Student: What is the target?

Tutor: It is a RelE/ParE family toxin from a type II toxin-antitoxin system of Alphaproteobacteria, possibly just one domain.

Student: These are the sequences, and the binder is an 84-residue minibinder.

Target: MRRRRLVIAPEAEADLVEIEEQLLRVASSRTTNAFLGRIFAFLGGLQTASERGHRRDDIRRRLRIIGFERRLTIAFAVHEDRVDILRVFRAGRDWEAEFDEG

Starting binder: DLLKFLKPGVTFDEAAKALDKVRPEMENGLGPARAFIVKKAVMNTLIDLQDAGGQSDDEPLTDEQLDKLKQAVTDNYEAAKAAQ

Where do they meet?

Tutor: The target's site combines a strand, Arg5 to Ile8, the loop before it, and helices bearing Val17, Glu20, Leu36 and Phe40. The binder's second helix lies across it. All structures and outcomes here are computed, with no experimental confirmation. Each candidate is compared with the baseline, the best design so far.

Student: What happens with binder mutations Arg23 to Lys, Pro24 to Val and Lys40 to Ala?

Tutor: Computed binding goes down sharply, and no reliable pose emerges. Lys40 lay against target Leu6, near the like-charged Arg3, while the other two, in the first helix, had no steady contact. The cause cannot be singled out.

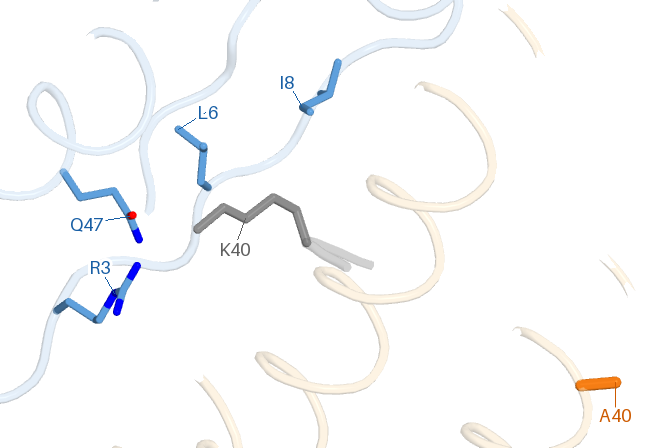
Lys40 to Ala, overlaid on the baseline pose near target Arg3 and Leu6, with old side chain gray, new orange and target blue. Here and below, any dashes link polar atoms that lie close in one sampled model; some don't hold up in repeat predictions, and the text doesn't count them.

Student: And Arg23 to Tyr, Ala33 to Arg and Asn44 to Ile?

Tutor: This candidate ranks far worse, with its placement uncertain. Ala33 nestled against target Leu16, Val17 and Glu20, where arginine may not fit. Isoleucine also lacks the amide with which Asn44 can hydrogen-bond to the target's Leu6 backbone.

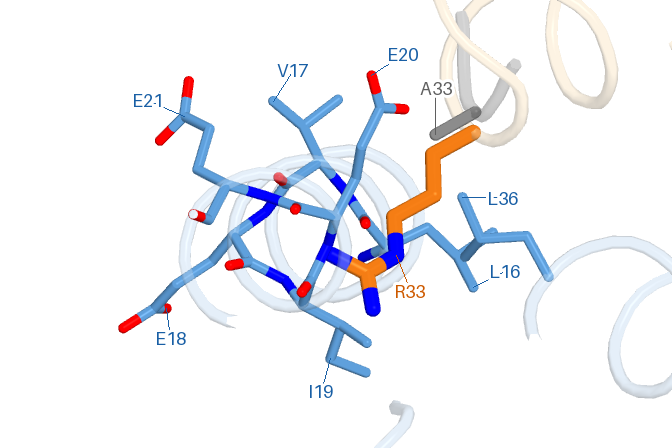
Ala33 to Arg, overlaid on the baseline pose near target Leu16, Val17 and Glu20.

Student: What about Glu59 to Ser alone?

Tutor: It scores below the baseline. Neither side chain at this loop position steadily touches the target, so contacts do not explain why.

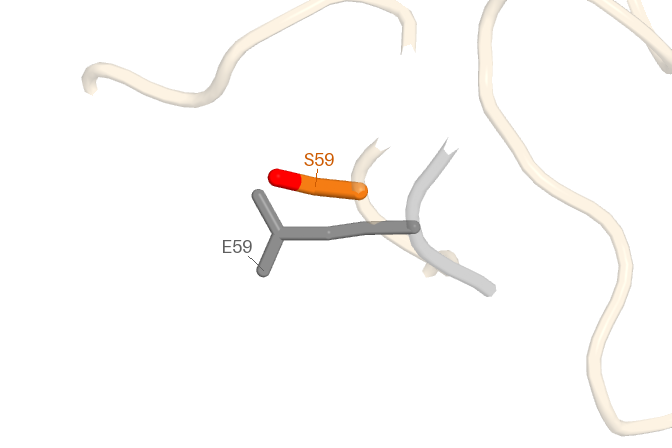
Glu59 to Ser, with no target residue close enough to draw.

Student: Gly31 to Ser?

Tutor: That is computed to be favorable and becomes the baseline. Just before the second helix, glycine only grazed target Glu20, whereas serine hydrogen-bonds to it. That bond plausibly outweighs the packing that neighboring Pro32 and Ala33 give up.

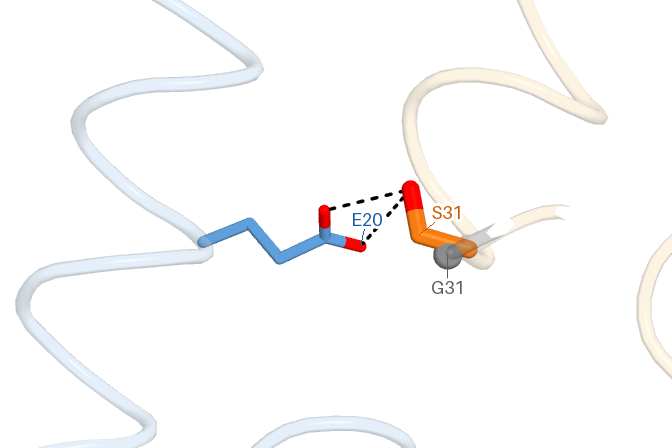
Gly31 to Ser beside target Glu20.

Student: Asp20 to Ile, Ser31 to Ala and Ile47 to Val?

Tutor: The result is a much poorer predicted binder, without a dependable pose. The mutations remove the carboxylate paired with target Arg3, delete the hydroxyl bonded to target Glu20, and shorten a side chain resting on target Arg5. Any could contribute.

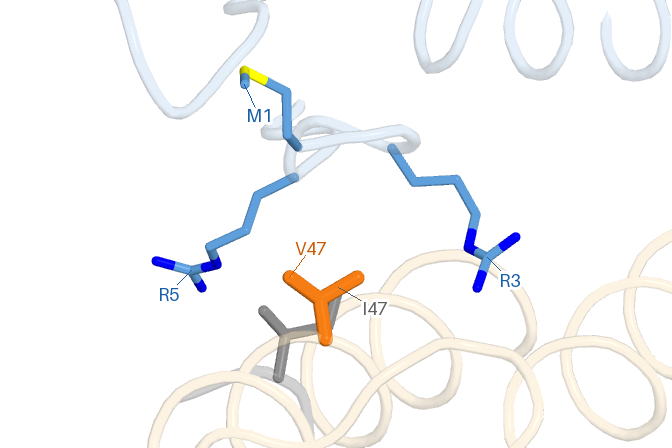
Ile47 to Val near target Met1, Arg3 and Arg5.

Student: Phe12 to Leu, Asp20 to Asn and Asp48 to Gly?

Tutor: Together they score far below the baseline. Position 12 stays off the interface, but salt bridges to target Arg3 and Arg5 vanish, as does Asn44's packing against that Arg5. This basic patch probably favors acidic partners, and glycine may also loosen the helix.

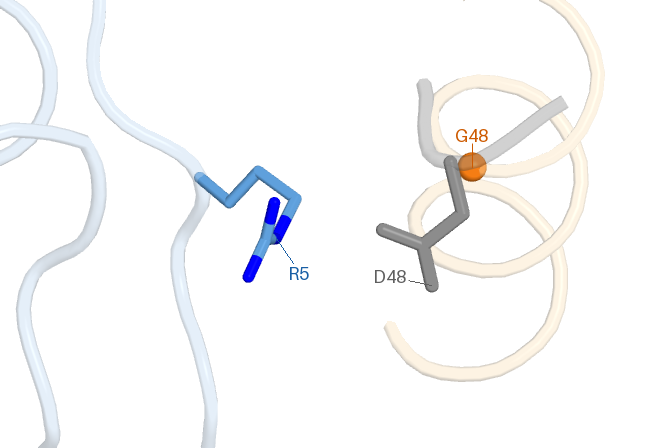
Asp48 to Gly beside target Arg5.

Student: Phe12 to Tyr, Ala33 to Arg and Asn44 to His?

Tutor: Computed binding drops steeply, leaving no trustworthy arrangement. Arginine may crowd target Val17 and Glu20, and histidine may not reproduce Asn44's bond to the target backbone. Because both positions change together again, their effects remain entangled.

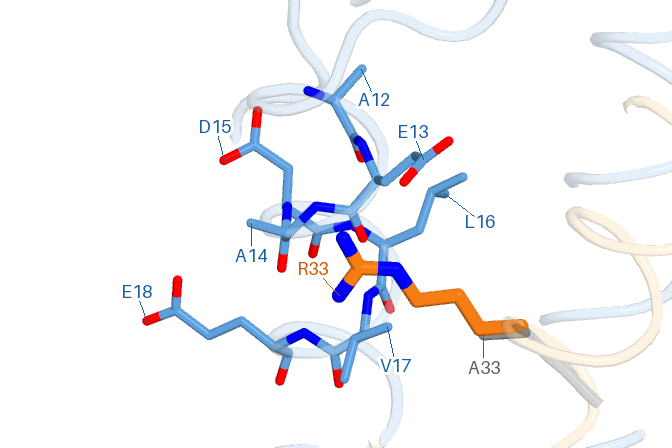
Ala33 to Arg, overlaid on the baseline pose near target Glu13, Leu16 and Val17.

Student: Asp57 to Lys?

Tutor: It ranks about the same, so Asp57 stays. This loop residue touched target Met1 and hydrogen-bonded to its backbone. Lysine does neither, suggesting that the contact is dispensable.

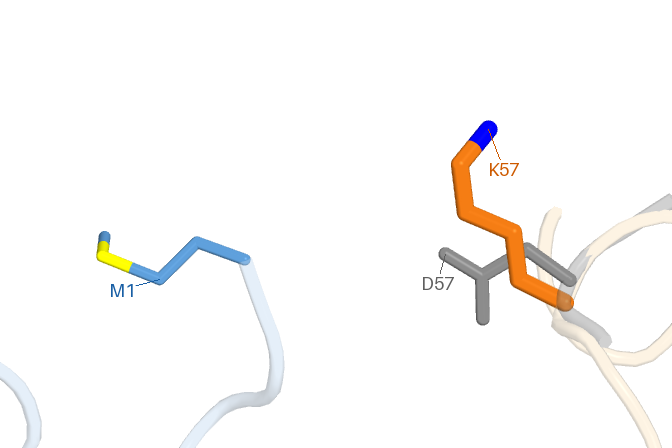
Asp57 to Lys near target Met1.

Student: Asn28 to Lys, Lys40 to Ser and Glu59 to Ser?

Tutor: This is a better predicted binder, and all three carry forward. Lys40 packed against target Leu6 and Ile8, which serine merely brushes; positions 28 and 59 make no steady contact. Shedding positive charge near the target's arginines might help, but that is unisolated, and the earlier candidate with Ala40 shed it too. Notice that Ser59 was unfavorable alone.

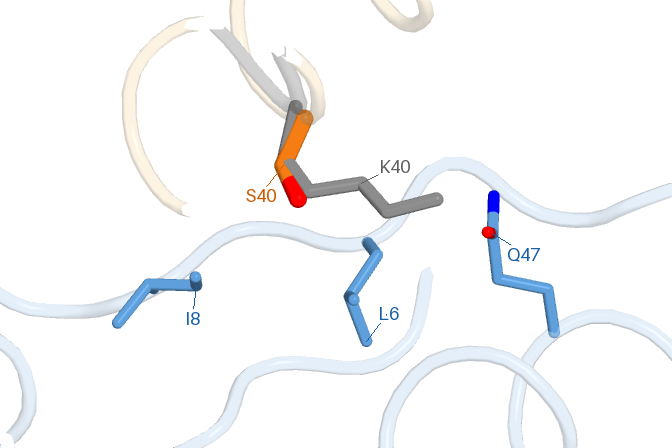
Lys40 to Ser near target Leu6, Ile8 and Gln47.

Student: Val10 to Met, Pro32 to Leu and Arg34 to Tyr?

Tutor: The combination is computed to be strongly unfavorable, and its pose is unresolved. Val10 lay off the interface, Pro32 skimmed target Leu36 and Phe40, and Arg34 rested on target Val17. A rigid ring may suit that spot less than a flexible arginine, though any of the three could be responsible.

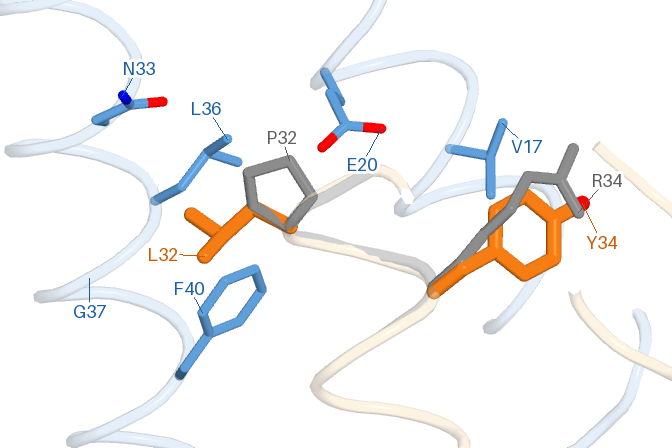
Pro32 to Leu and Arg34 to Tyr, overlaid on the baseline pose near target Val17, Leu36 and Phe40.

Student: Ser31 to Asp, Ile37 to Leu and Asn44 to Asp?

Tutor: They rank much worse, with no convincing docking. Asp31 could repel target Glu20, serine's former partner, and Asp44 cannot donate a side-chain hydrogen bond to the target's Leu6 backbone. Leucine also reshapes the residue lying against target Glu13.

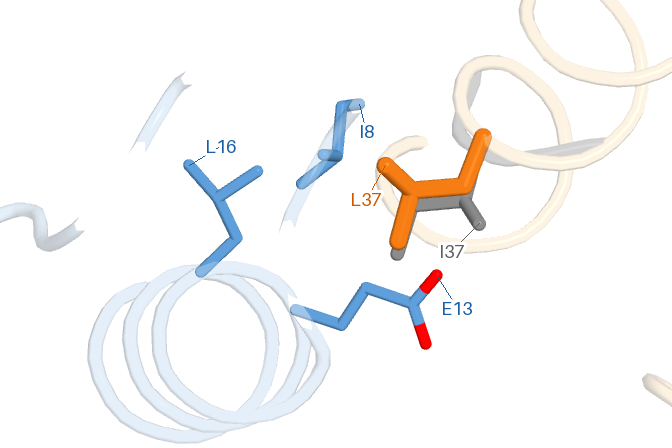
Ile37 to Leu, overlaid on the baseline pose near target Ile8, Glu13 and Leu16.

Student: Asp20 to Ser, Ala33 to Gly and Met43 to Ile?

Tutor: This one scores well below the baseline and cannot be placed reliably. Asp20 and Met43 only grazed target Arg3. Glycine removes the methyl group against target Val17 and tends to destabilize helices, making it a plausible suspect.

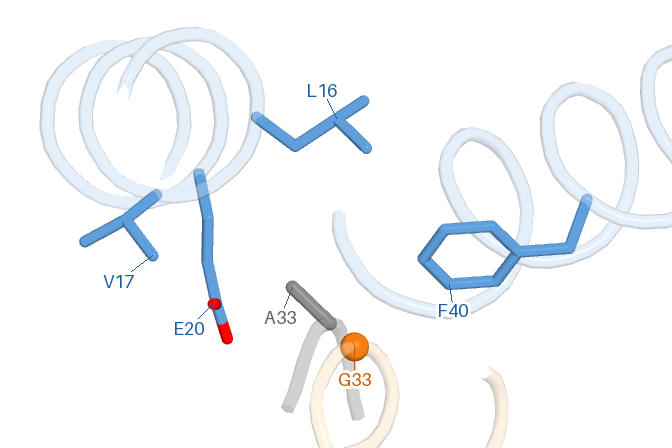
Ala33 to Gly near target Leu16, Val17 and Glu20.

Student: Phe5 to Tyr, Val22 to Ile and Pro32 to Leu?

Tutor: Computed binding goes up, making this the baseline. Where proline made glancing contact, Leu32 packs against target Asn33, Leu36 and Phe40. Its backbone also hydrogen-bonds to target Glu20, which proline, lacking an amide hydrogen, cannot do. Ser31's bond and Ala33's packing with that glutamate are lost. Positions 5 and 22 stay off the interface, so Leu32 is the likeliest contributor, though it is never tried alone and appeared earlier in a much poorer combination.

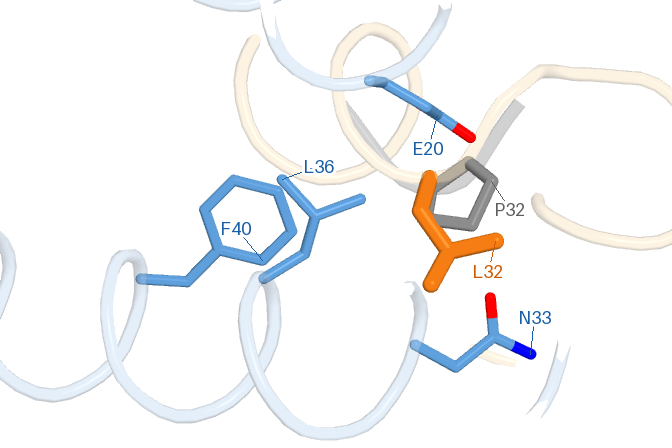
Pro32 to Leu beside target Glu20, Asn33, Leu36 and Phe40.

Student: Leu32 to Asn, Ala33 to Met and Asp51 to Trp?

Tutor: That gives a far poorer predicted binder with no settled pose. Asparagine is polar for the greasy patch at target Leu36 and Phe40, methionine may overfill alanine's space, and tryptophan cannot keep the salt bridge to target Arg5.

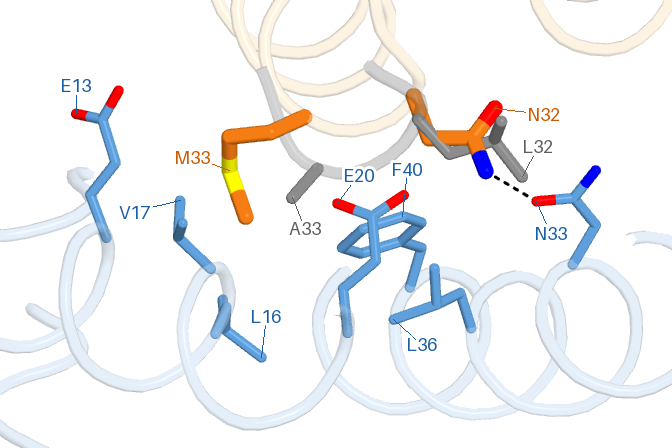
Leu32 to Asn and Ala33 to Met near target Val17, Glu20, Leu36 and Phe40.

Student: Ala33 to Val, Phe36 to Asp and Asp48 to Ser?

Tutor: Computed binding falls a long way. Val33 touches more target residues but loses the backbone bond to Glu20. Phe36 covered target Leu6, Ile8, Phe40 and Leu43; aspartate reaches only Phe40 and puts charge on a hydrophobic surface, probably at a cost. Ile37 gains contact with target Phe40 as Leu32 loses it, and both salt bridges to target Arg5 disappear.

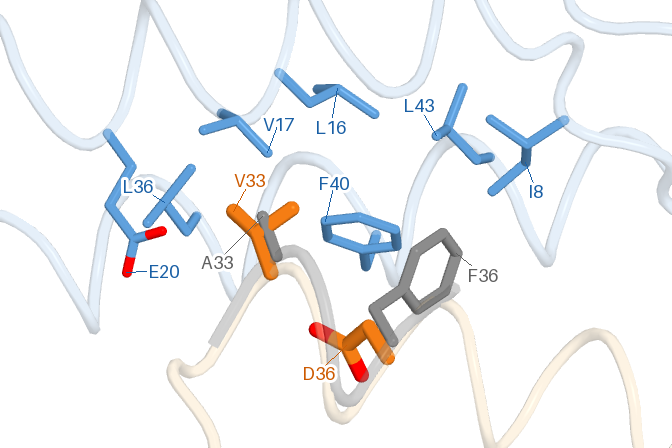
Ala33 to Val and Phe36 to Asp near target Ile8, Val17, Phe40 and Leu43.

Student: Arg34 to Phe, Ile37 to Lys and Asp48 to Gln?

Tutor: The candidate ranks far worse, and its position is uncertain. Arg34 and Ile37 lay against target Val17 and Glu13, and their replacements may fit less well. Neutral glutamine also forfeits a salt bridge to target Arg5.

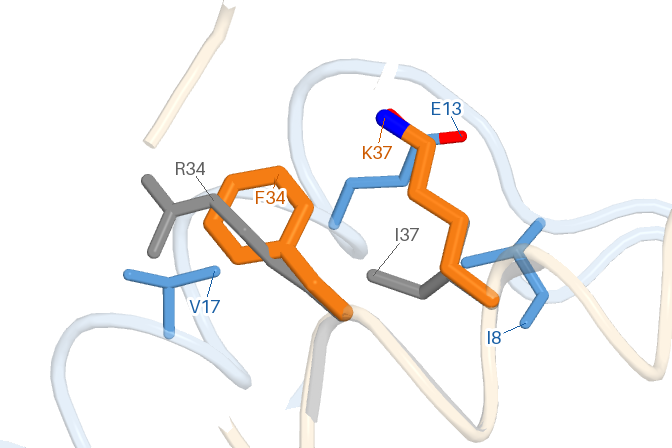
Arg34 to Phe and Ile37 to Lys, overlaid on the baseline pose near target Ile8, Glu13 and Val17.

Student: Which design is best overall?

Tutor: The one carrying Tyr5, Ile22, Lys28, Ser31, Leu32, Ser40 and Ser59. It ranks far better than the start, with a confidently predicted interface.

Final binder: DLLKYLKPGVTFDEAAKALDKIRPEMEKGLSLARAFIVKSAVMNTLIDLQDAGGQSDDSPLTDEQLDKLKQAVTDNYEAAKAAQ

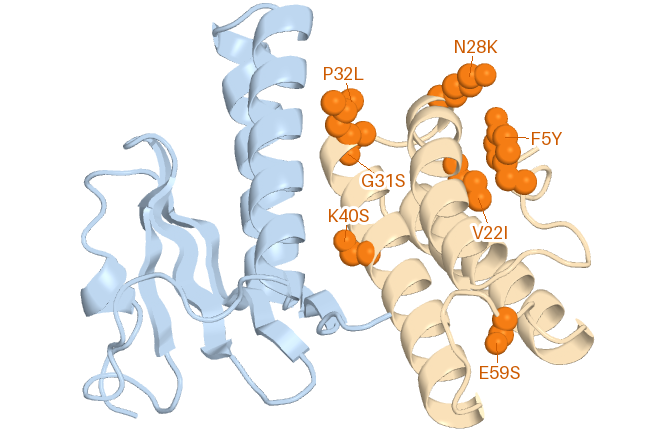
The final complex, with target pale blue, binder pale orange and side chains differing from the start as orange spheres.

Student: So what does this target want?

Tutor: The predictions favor a helix with hydrophobic Leu32 and Phe36 covering the target patch around Leu36, Phe40 and Leu43. Small Ala33 sits against target Leu16 and Val17, and the backbone at binder positions 32 and 33 bonds to target Glu20. Arg34 and Ile37 rest on target Val17 and Glu13. Further along, Asn44 bonds to the target's Leu6 backbone, while Ile47 packs against target Arg5 and acidic Asp48 and Asp51 pair with it.

They disfavor bulk or glycine at binder position 33, polar groups at 32 and 36, replacing Asn44, and removing the acids facing target Arg5. Those warnings come from combined mutations, so each remains an inference.